# Side-chain replacements in a nanobody against a Sulfurovum nuclease-domain protein

The target is the Phage-Barnase-EndoU-ColicinE5/D-RelE like nuclease 3 domain-containing protein from Sulfurovum, possibly just one domain of it: MGIPTKEEICAFVKHACSSNSNSELYLCTINSSTAQKIKQLIPMILTNYDVIITEEYVGHVRNGHKDDLEYICLIPEIISNFDRVSKSIEPNRRTKRTEIFVVFEKRYSDNTVKLVKLRDMRKKCLSLKTIFRKD

The starting binder is a 121-residue nanobody (VHH): QVQLQESGGGLVQPGGSLRLSCAASGRIPSRDLLSWFRQAPGKEREFVATAVWRGDVTFYADSVQGRFTVSRDNAKNTVYLQMNSLKPEDTAVYYCAILSYIRGRLQYQYWGQGTQVTVSS

A model of the two together, with the target as the first chain:
Amino acid sequence: MGIPTKEEICAFVKHACSSNSNSELYLCTINSSTAQKIKQLIPMILTNYDVIITEEYVGHVRNGHKDDLEYICLIPEIISNFDRVSKSIEPNRRTKRTEIFVVFEKRYSDNTVKLVKLRDMRKKCLSLKTIFRKD
Amino acid sequence: QVQLQESGGGLVQPGGSLRLSCAASGRIPSRDLLSWFRQAPGKEREFVATAVWRGDVTFYADSVQGRFTVSRDNAKNTVYLQMNSLKPEDTAVYYCAILSYIRGRLQYQYWGQGTQVTVSS
């Protein structure tokens, strides 16, 4: 039993975005090796955290540029092979609660950097907040 | 329980065309994927193409982009791989597989037994 390819993940996500489906989507799980690398760099223990995108985020991406969908397909690769990771602690003005984010960056061969910001949802779950190309 | 059967392989000259079929013997959820893979002797299995079972989204490996096309006949529960401009390096056993979204994960559930494609003069 193999791991789905990038193309297969892309097909699944792109179809979900175009079909008006209202379901959260699983992207990957942070394995022990990756979590150990992260723990050495920031004060977070992320072993076996699932990475998801919410139905709300799927709707927002649908209205954006097509390139955003391609970036979403890269998230498992960026997490497993990141160049930089950081922790961000930010207030949510609406709820008055503090939110914790993990931010991954990966440089690609064309010298672009892709940035993924994930919200800690507790219960071993990270949800996609934003993804974009960093100049 | 779903069974997949590939067919349509054979011997063809370089530049020629073949159409492979993958017939499913049961219901496949509309959001599941059908993927084509191939394996040449002495090489690892490689991805060729994928399509959403009942949708318009498709993706292709770079090596076949522009030459291969996926289509489907929903009434026959069959997906096709149209292979044009065939090259000797396309010689392989071609497999189809179904990926299902089960318990929150995309997973390979079913594989066909394969059909041989040989591109040779």

The site centers on a target helix carrying E7, E8, A11, F12, K14 and H15, flanked by the N-terminal loop and strand residues Y26 and D50. All three binder CDRs and two framework phenylalanines touch it.

Every structure and outcome here is computed, not measured. Each trial modifies the incumbent, the best design so far. Numbering is sequential along each chain rather than following an antibody scheme.

## 1. G104R

Under G104R, predicted affinity for the target holds steady. This CDR3 glycine only grazes target Y26, whereas arginine packs against target E24 and forms a salt bridge with it. Solvent-exposed ion pairs often barely repay the cost of shedding water, which may apply here. G104 stays.

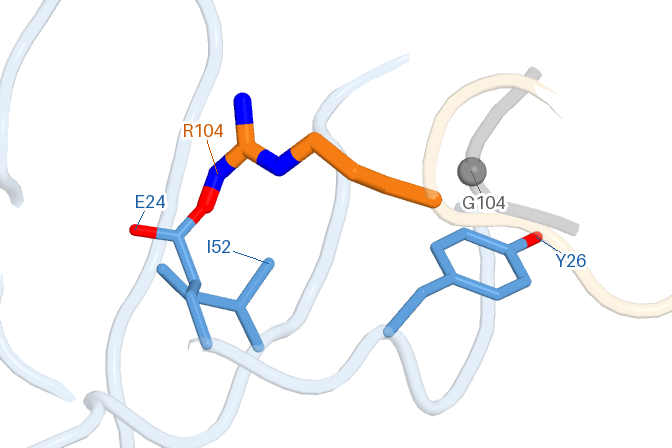
G104R near target E24, Y26 and I52, with the old side chain gray, the new one orange and target residues blue. Dashes in these pictures mark polar contacts in a single prediction; a bond that most other predictions lack is treated as absent in the text.

## 2. L99Y

The modelled grip of the L99Y variant loosens sharply. The CDR3 leucine rests against target P4 and E8, and with tyrosine no reliable binding arrangement emerges. A broad, rigid ring may not fit where the leucine does, so L99 is retained.

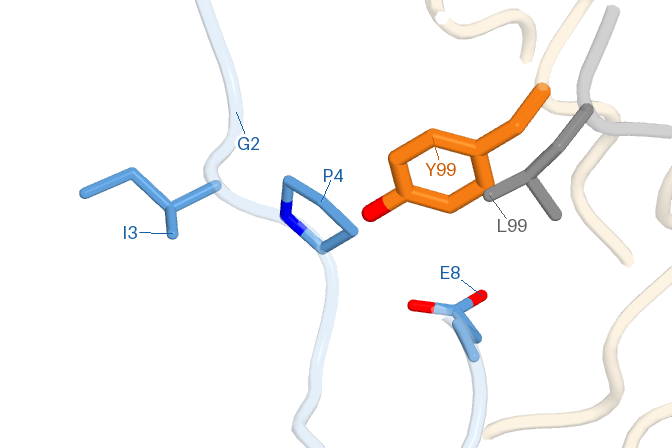
L99Y beside target G2, I3, P4 and E8.

## 3. V52N+Y101L

With V52N+Y101L, predicted binding goes far down. In the incumbent, V52 in CDR2 touches target A11 and H15, while Y101 in CDR3 packs against target F12 and hydrogen-bonds to the Y26 backbone. The variant has no dependable pose. Added polarity at 52 or the lost ring and hydroxyl at 101 could be responsible, and neither replacement is kept.

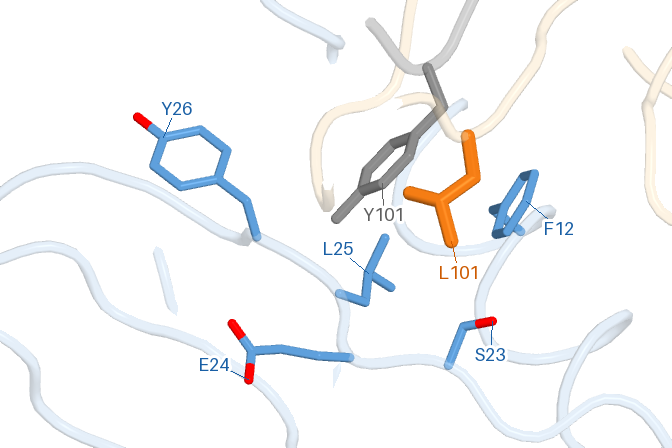
Y101L with target F12, S23, E24, L25 and Y26.

## 4. R31K+F59R

R31K+F59R is predicted to be highly detrimental to binding and is dropped. R31 in CDR1 originally leans on target F12, and F59 in CDR2 covers target E7, C10, A11 and K14. The variant cannot be placed confidently. Putting a charge on that partly nonpolar patch, near a lysine, is a plausible problem, though R31K could also contribute.

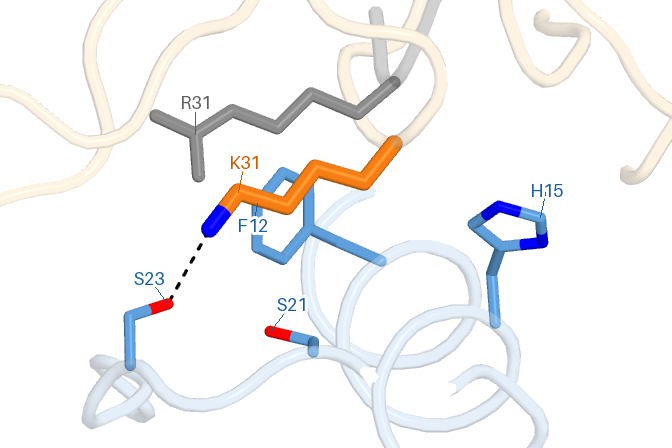
R31K near target F12, H15, S21 and S23.

## 5. V52Q

V52Q seems to hurt predicted binding badly. Valine's contacts with target A11 and H15 give way to an uncertain pose. Both amides tried at this CDR2 position accompany large losses, and this one does so alone, suggesting that the spot suits a compact nonpolar group. The valine remains.

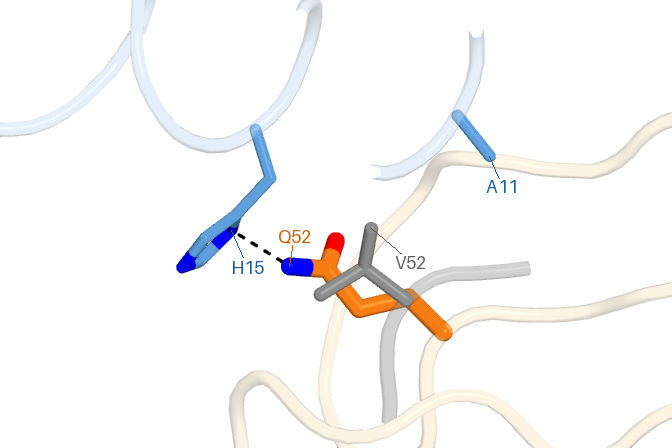
V52Q facing target A11 and H15.

## 6. R105F+Y108W

R105F+Y108W in CDR3 greatly weakens modelled binding. The incumbent's R105 packs against target Y26, hydrogen-bonds to Y26 and T29, and pairs with D50. Its Y108 covers target G2, P4 and E8, also hydrogen-bonding to E8. No convincing complex emerges for the variant. Lost polar bonds or added bulk might explain that, and both originals stay.

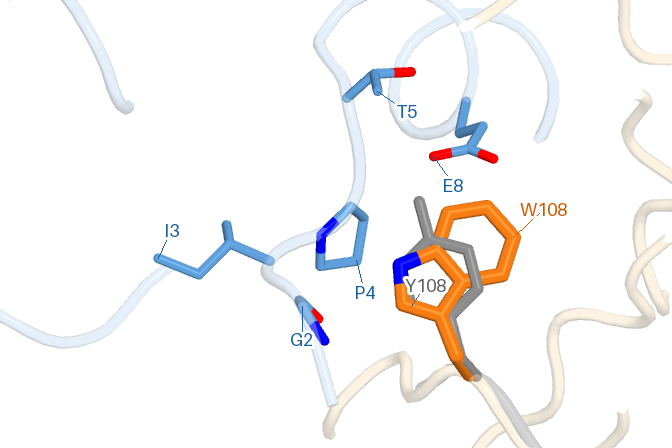
Y108W, laid onto the earlier design's pose, with target G2, I3, P4, T5 and E8.

## 7. L99K+Y108N

Under L99K+Y108N, computed affinity is about unchanged. In CDR3, K99 gives up leucine's contact with target P4 but forms a salt bridge to E8, while N108 keeps none of tyrosine's steady contacts.

The binder shifts, gaining a backbone hydrogen bond between its R103 and target Y26. Binder R31 leaves target F12, and the bonds from binder Y101 and R105 to target Y26 and T29, respectively, disappear. Lysine may compensate for tyrosine as the partner of target E8, but the incumbent stands.

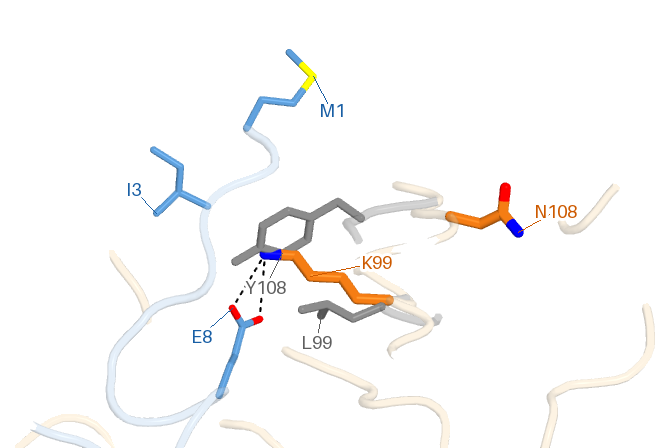
L99K+Y108N near target M1, I3 and E8, with the old binder laid onto the new pose.

## 8. F59M

The predicted grip of the F59M variant tightens. In CDR2, methionine keeps phenylalanine's contacts with target E7, C10 and A11 but loses K14, and binder Y101 loses its bond to the target Y26 backbone. These contacts don't explain the gain, although a flexible nonpolar chain may follow the helix surface better than a ring. This variant becomes the incumbent.

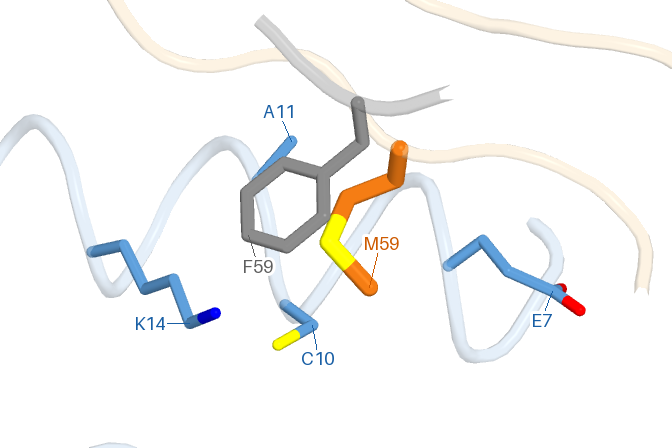
F59M against target E7, C10, A11 and K14.

## 9. V57H+Y108L

With V57H+Y108L, expected binding falls steeply. V57 in CDR2 had been nestled against target A11, K14 and H15, and Y108 against target G2, P4 and E8. The variant's placement is unreliable. Histidine is bigger and more polar than valine, and leucine cannot hydrogen-bond to target E8, so either could be at fault. Both are discarded.

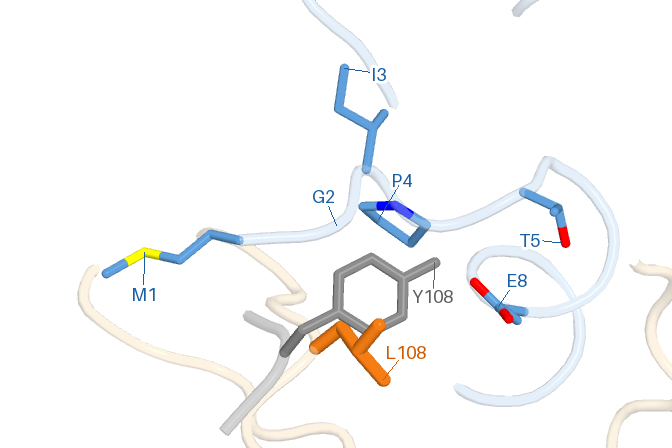
Y108L with target M1, G2, I3, P4, T5 and E8.

## 10. Y101F+R105N

Y101F+R105N is likely detrimental to binding in the model and is not adopted. In CDR3, F101 keeps target F12 and adds L25, but lacks the hydrogen bond that Y101 makes to the target E24 backbone in this incumbent. N105 still touches target Y26 but loses arginine's salt bridge to D50. Two polar interactions vanish together, so their costs can't be separated.

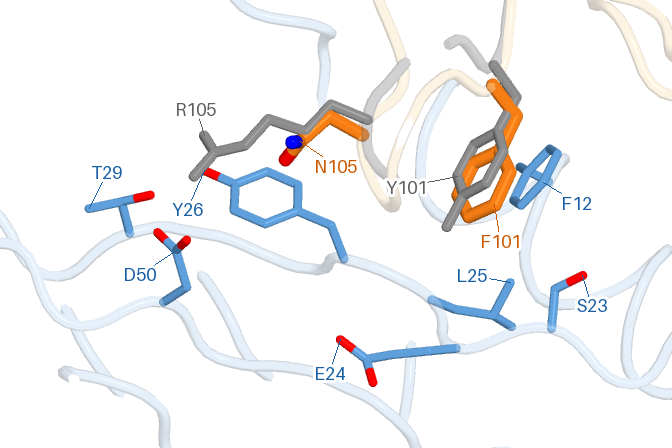
Y101F+R105N with target F12, S23, E24, L25, Y26, T29 and D50.

## 11. L106Y

L106Y seems not to matter for predicted binding. Tyrosine at this CDR3 position retains leucine's contacts with target P4 and F12, adds I9 and Y26, and hydrogen-bonds to the Y26 backbone.

Elsewhere, binder L33, M59 and L99 pick up target A11, K14 and F12, respectively, while binder R31, L99 and R105 lose packing against target F12, P4 and Y26. The gains and losses may cancel. L106 stays.

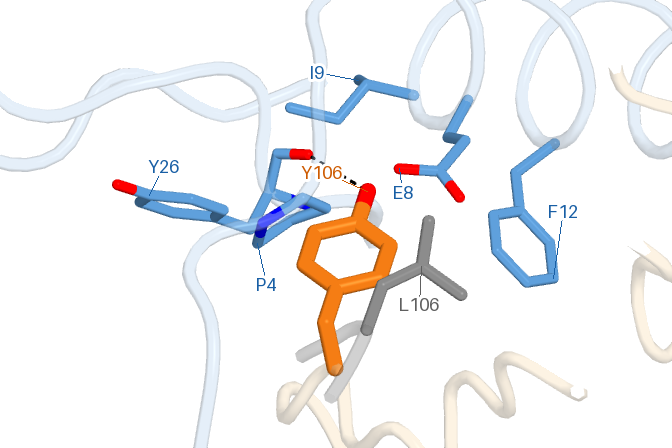
L106Y among target P4, E8, I9, F12 and Y26.

## 12. Y108R

Y108R severely weakens computed binding. Arginine might look like a natural partner for target E8, yet no trustworthy pose remains once this CDR3 tyrosine's packing and hydrogen bond are removed. Charge alone apparently cannot substitute here. The only tolerated replacement at 108, asparagine, came with L99K and a shifted pose. Y108 is kept.

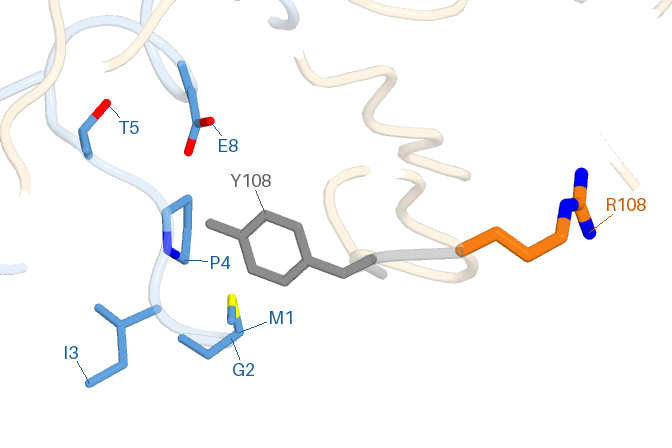
Y108R beside target M1, G2, I3, P4, T5 and E8.

## 13. Y101M+L106H

Under Y101M+L106H, predicted affinity goes up, and the pair joins F59M in the incumbent. In CDR3, M101 keeps target F12 and adds L25, giving up tyrosine's bond to the E24 backbone. H106 makes no steady contact, whereas leucine touched target P4 and F12.

The binder settles differently: its Q107 forms a backbone-to-backbone hydrogen bond with target G2, its L99 trades target E8 for G2, its R31 moves from target F12 to S23, and its L33 leaves F12. The benefit may come from this rearrangement, and neither replacement can be credited alone.

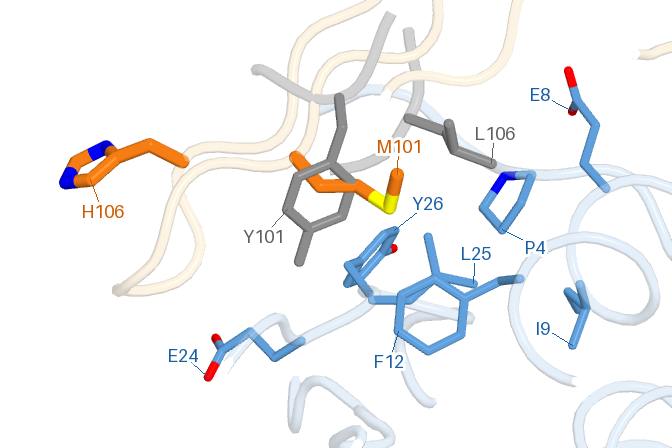
Y101M+L106H with target P4, E8, I9, F12, E24, L25 and Y26.

## 14. L33R+S35G

The modelled grip of the L33R+S35G variant loosens drastically. Both CDR1 residues had engaged target E8, L33 by packing and S35 through a hydrogen bond. Glycine removes the hydroxyl and arginine adds a long charged chain, either of which could explain the lack of a credible pose. The incumbent is unchanged.

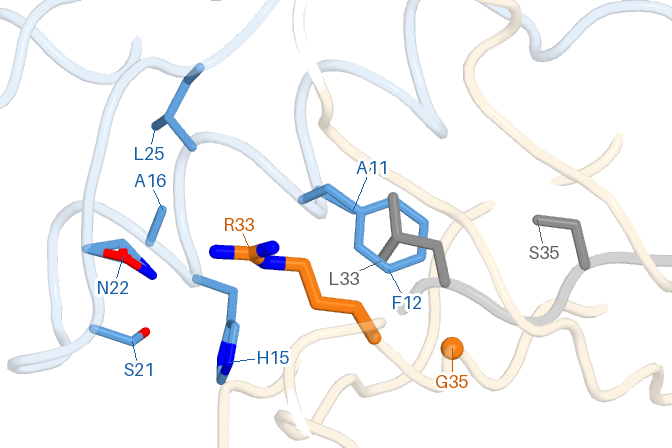
L33R+S35G with target A11, F12, H15, A16, S21, N22 and L25.

## 15. T50N

With T50N, predicted binding drops a long way. The CDR2 threonine sits against target E8, and the asparagine variant finds no well-defined placement. Threonine's short, branched shape may provide a fit that an amide cannot match, so T50 remains.

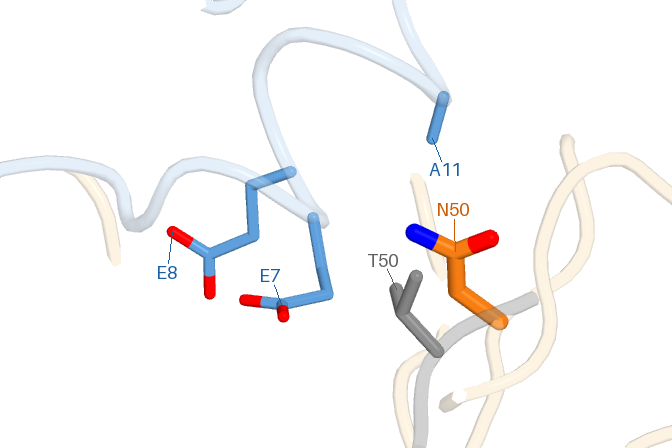
T50N next to target E7, E8 and A11.

## 16. V57L

V57L is expected to be very detrimental to binding. Valine in CDR2 contacts target A11, K14 and H15, while the leucine variant cannot be positioned with confidence. Since leucine is also nonpolar, size or branching is the likelier issue, consistent with the earlier histidine result. V57 stays.

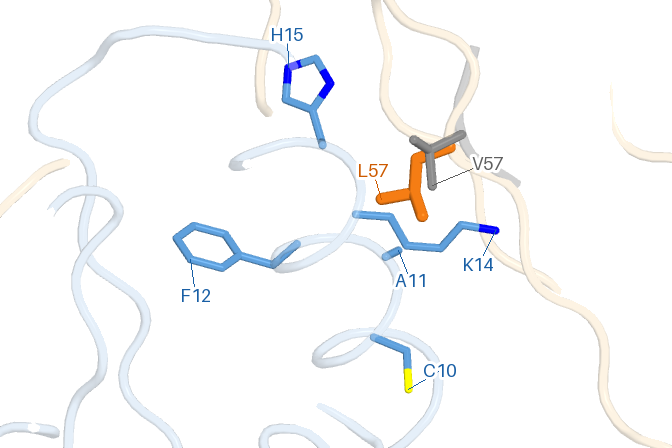
V57L, laid onto the earlier design's pose, with target C10, A11, F12, K14 and H15.

## 17. R31Y+R105L

R31Y+R105L seems to hurt predicted binding and is set aside. In CDR1, Y31 exchanges arginine's packing and hydrogen bond with target S23 for contacts with F12, H15 and S21. In CDR3, L105 has no steady partner, whereas arginine paired with target D50 and packed against I52 and C125.

The pose moves: binder L33, V52 and M101 gain target F12, A11 and P4, while binder M59, L99 and M101 lose target C10, G2 and L25. The missing salt bridge is a plausible cause, though it isn't tested alone.

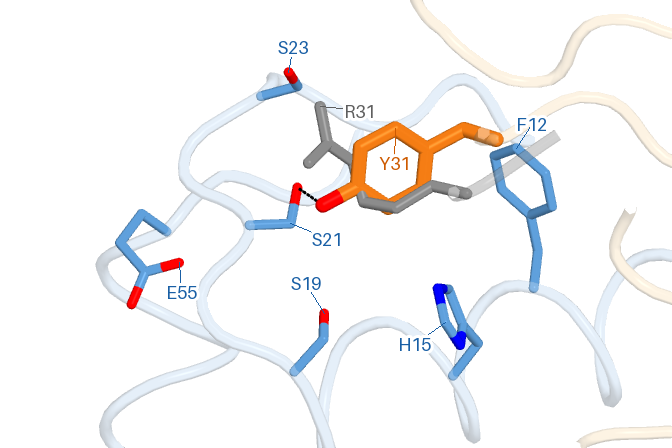
R31Y near target F12, H15, S19, S21, S23 and E55.

## 18. T50G+M59L

T50G+M59L in CDR2 strongly weakens modelled binding, and neither replacement is kept. T50 had packed against target E8, and M59 against target C10, A11 and K14. The variant's pose is indeterminate. Glycine may leave a gap, or branched leucine may fit the helix less well than methionine.

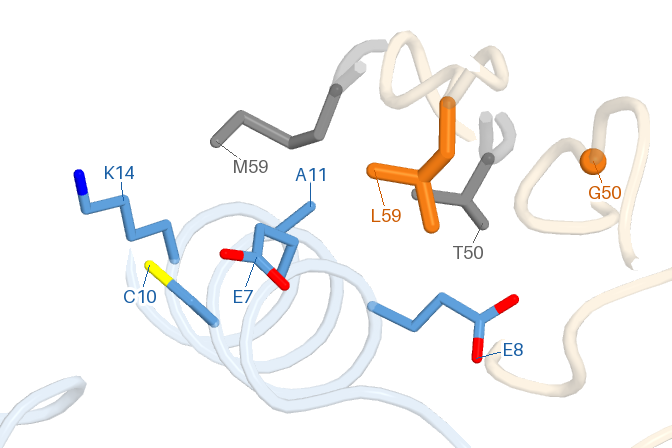
T50G+M59L with target E7, E8, C10, A11 and K14.

## The resulting design and what the target wants

The best design overall is F59M+Y101M+L106H: QVQLQESGGGLVQPGGSLRLSCAASGRIPSRDLLSWFRQAPGKEREFVATAVWRGDVTMYADSVQGRFTVSRDNAKNTVYLQMNSLKPEDTAVYYCAILSMIRGRHQYQYWGQGTQVTVSS

It is predicted to bind better than the start, with moderate confidence in the modelled interface.

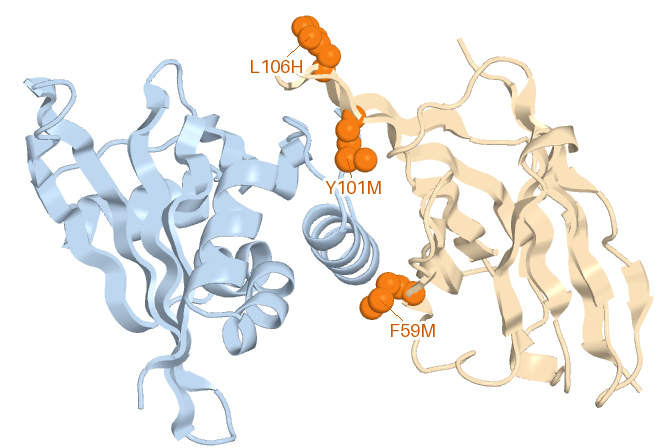
The whole final complex, with the target pale blue, the binder pale orange and side chains that differ from the start as orange spheres.

The predictions favor a close fit along the target helix. Compact binder valines at 52 and 57 cover target A11, K14 and H15, and methionine at 59 is the one replacement that helps on its own. Binder L33, the S35 hydroxyl and T50 surround target E8, while framework F37 and F47 rest against target T5.

In CDR3, they favor leucine at 99 against target G2 and P4, and methionine at 101 against target F12 and L25, the latter paired with H106. Binder Q107 hydrogen-bonds to the target backbone at G2 and Y26. Arginine at 105 looks worth keeping for target D50, since every variant without it fares worse, though each carries a second replacement. Binder R31 supplies a hydrogen bond to target S23.

The models argue against amides at binder positions 50 and 52, larger side chains at 57, tyrosine at 99 and arginine at 108. An extra salt bridge or more packing, as with G104R and L106Y, does not by itself promise better predicted binding.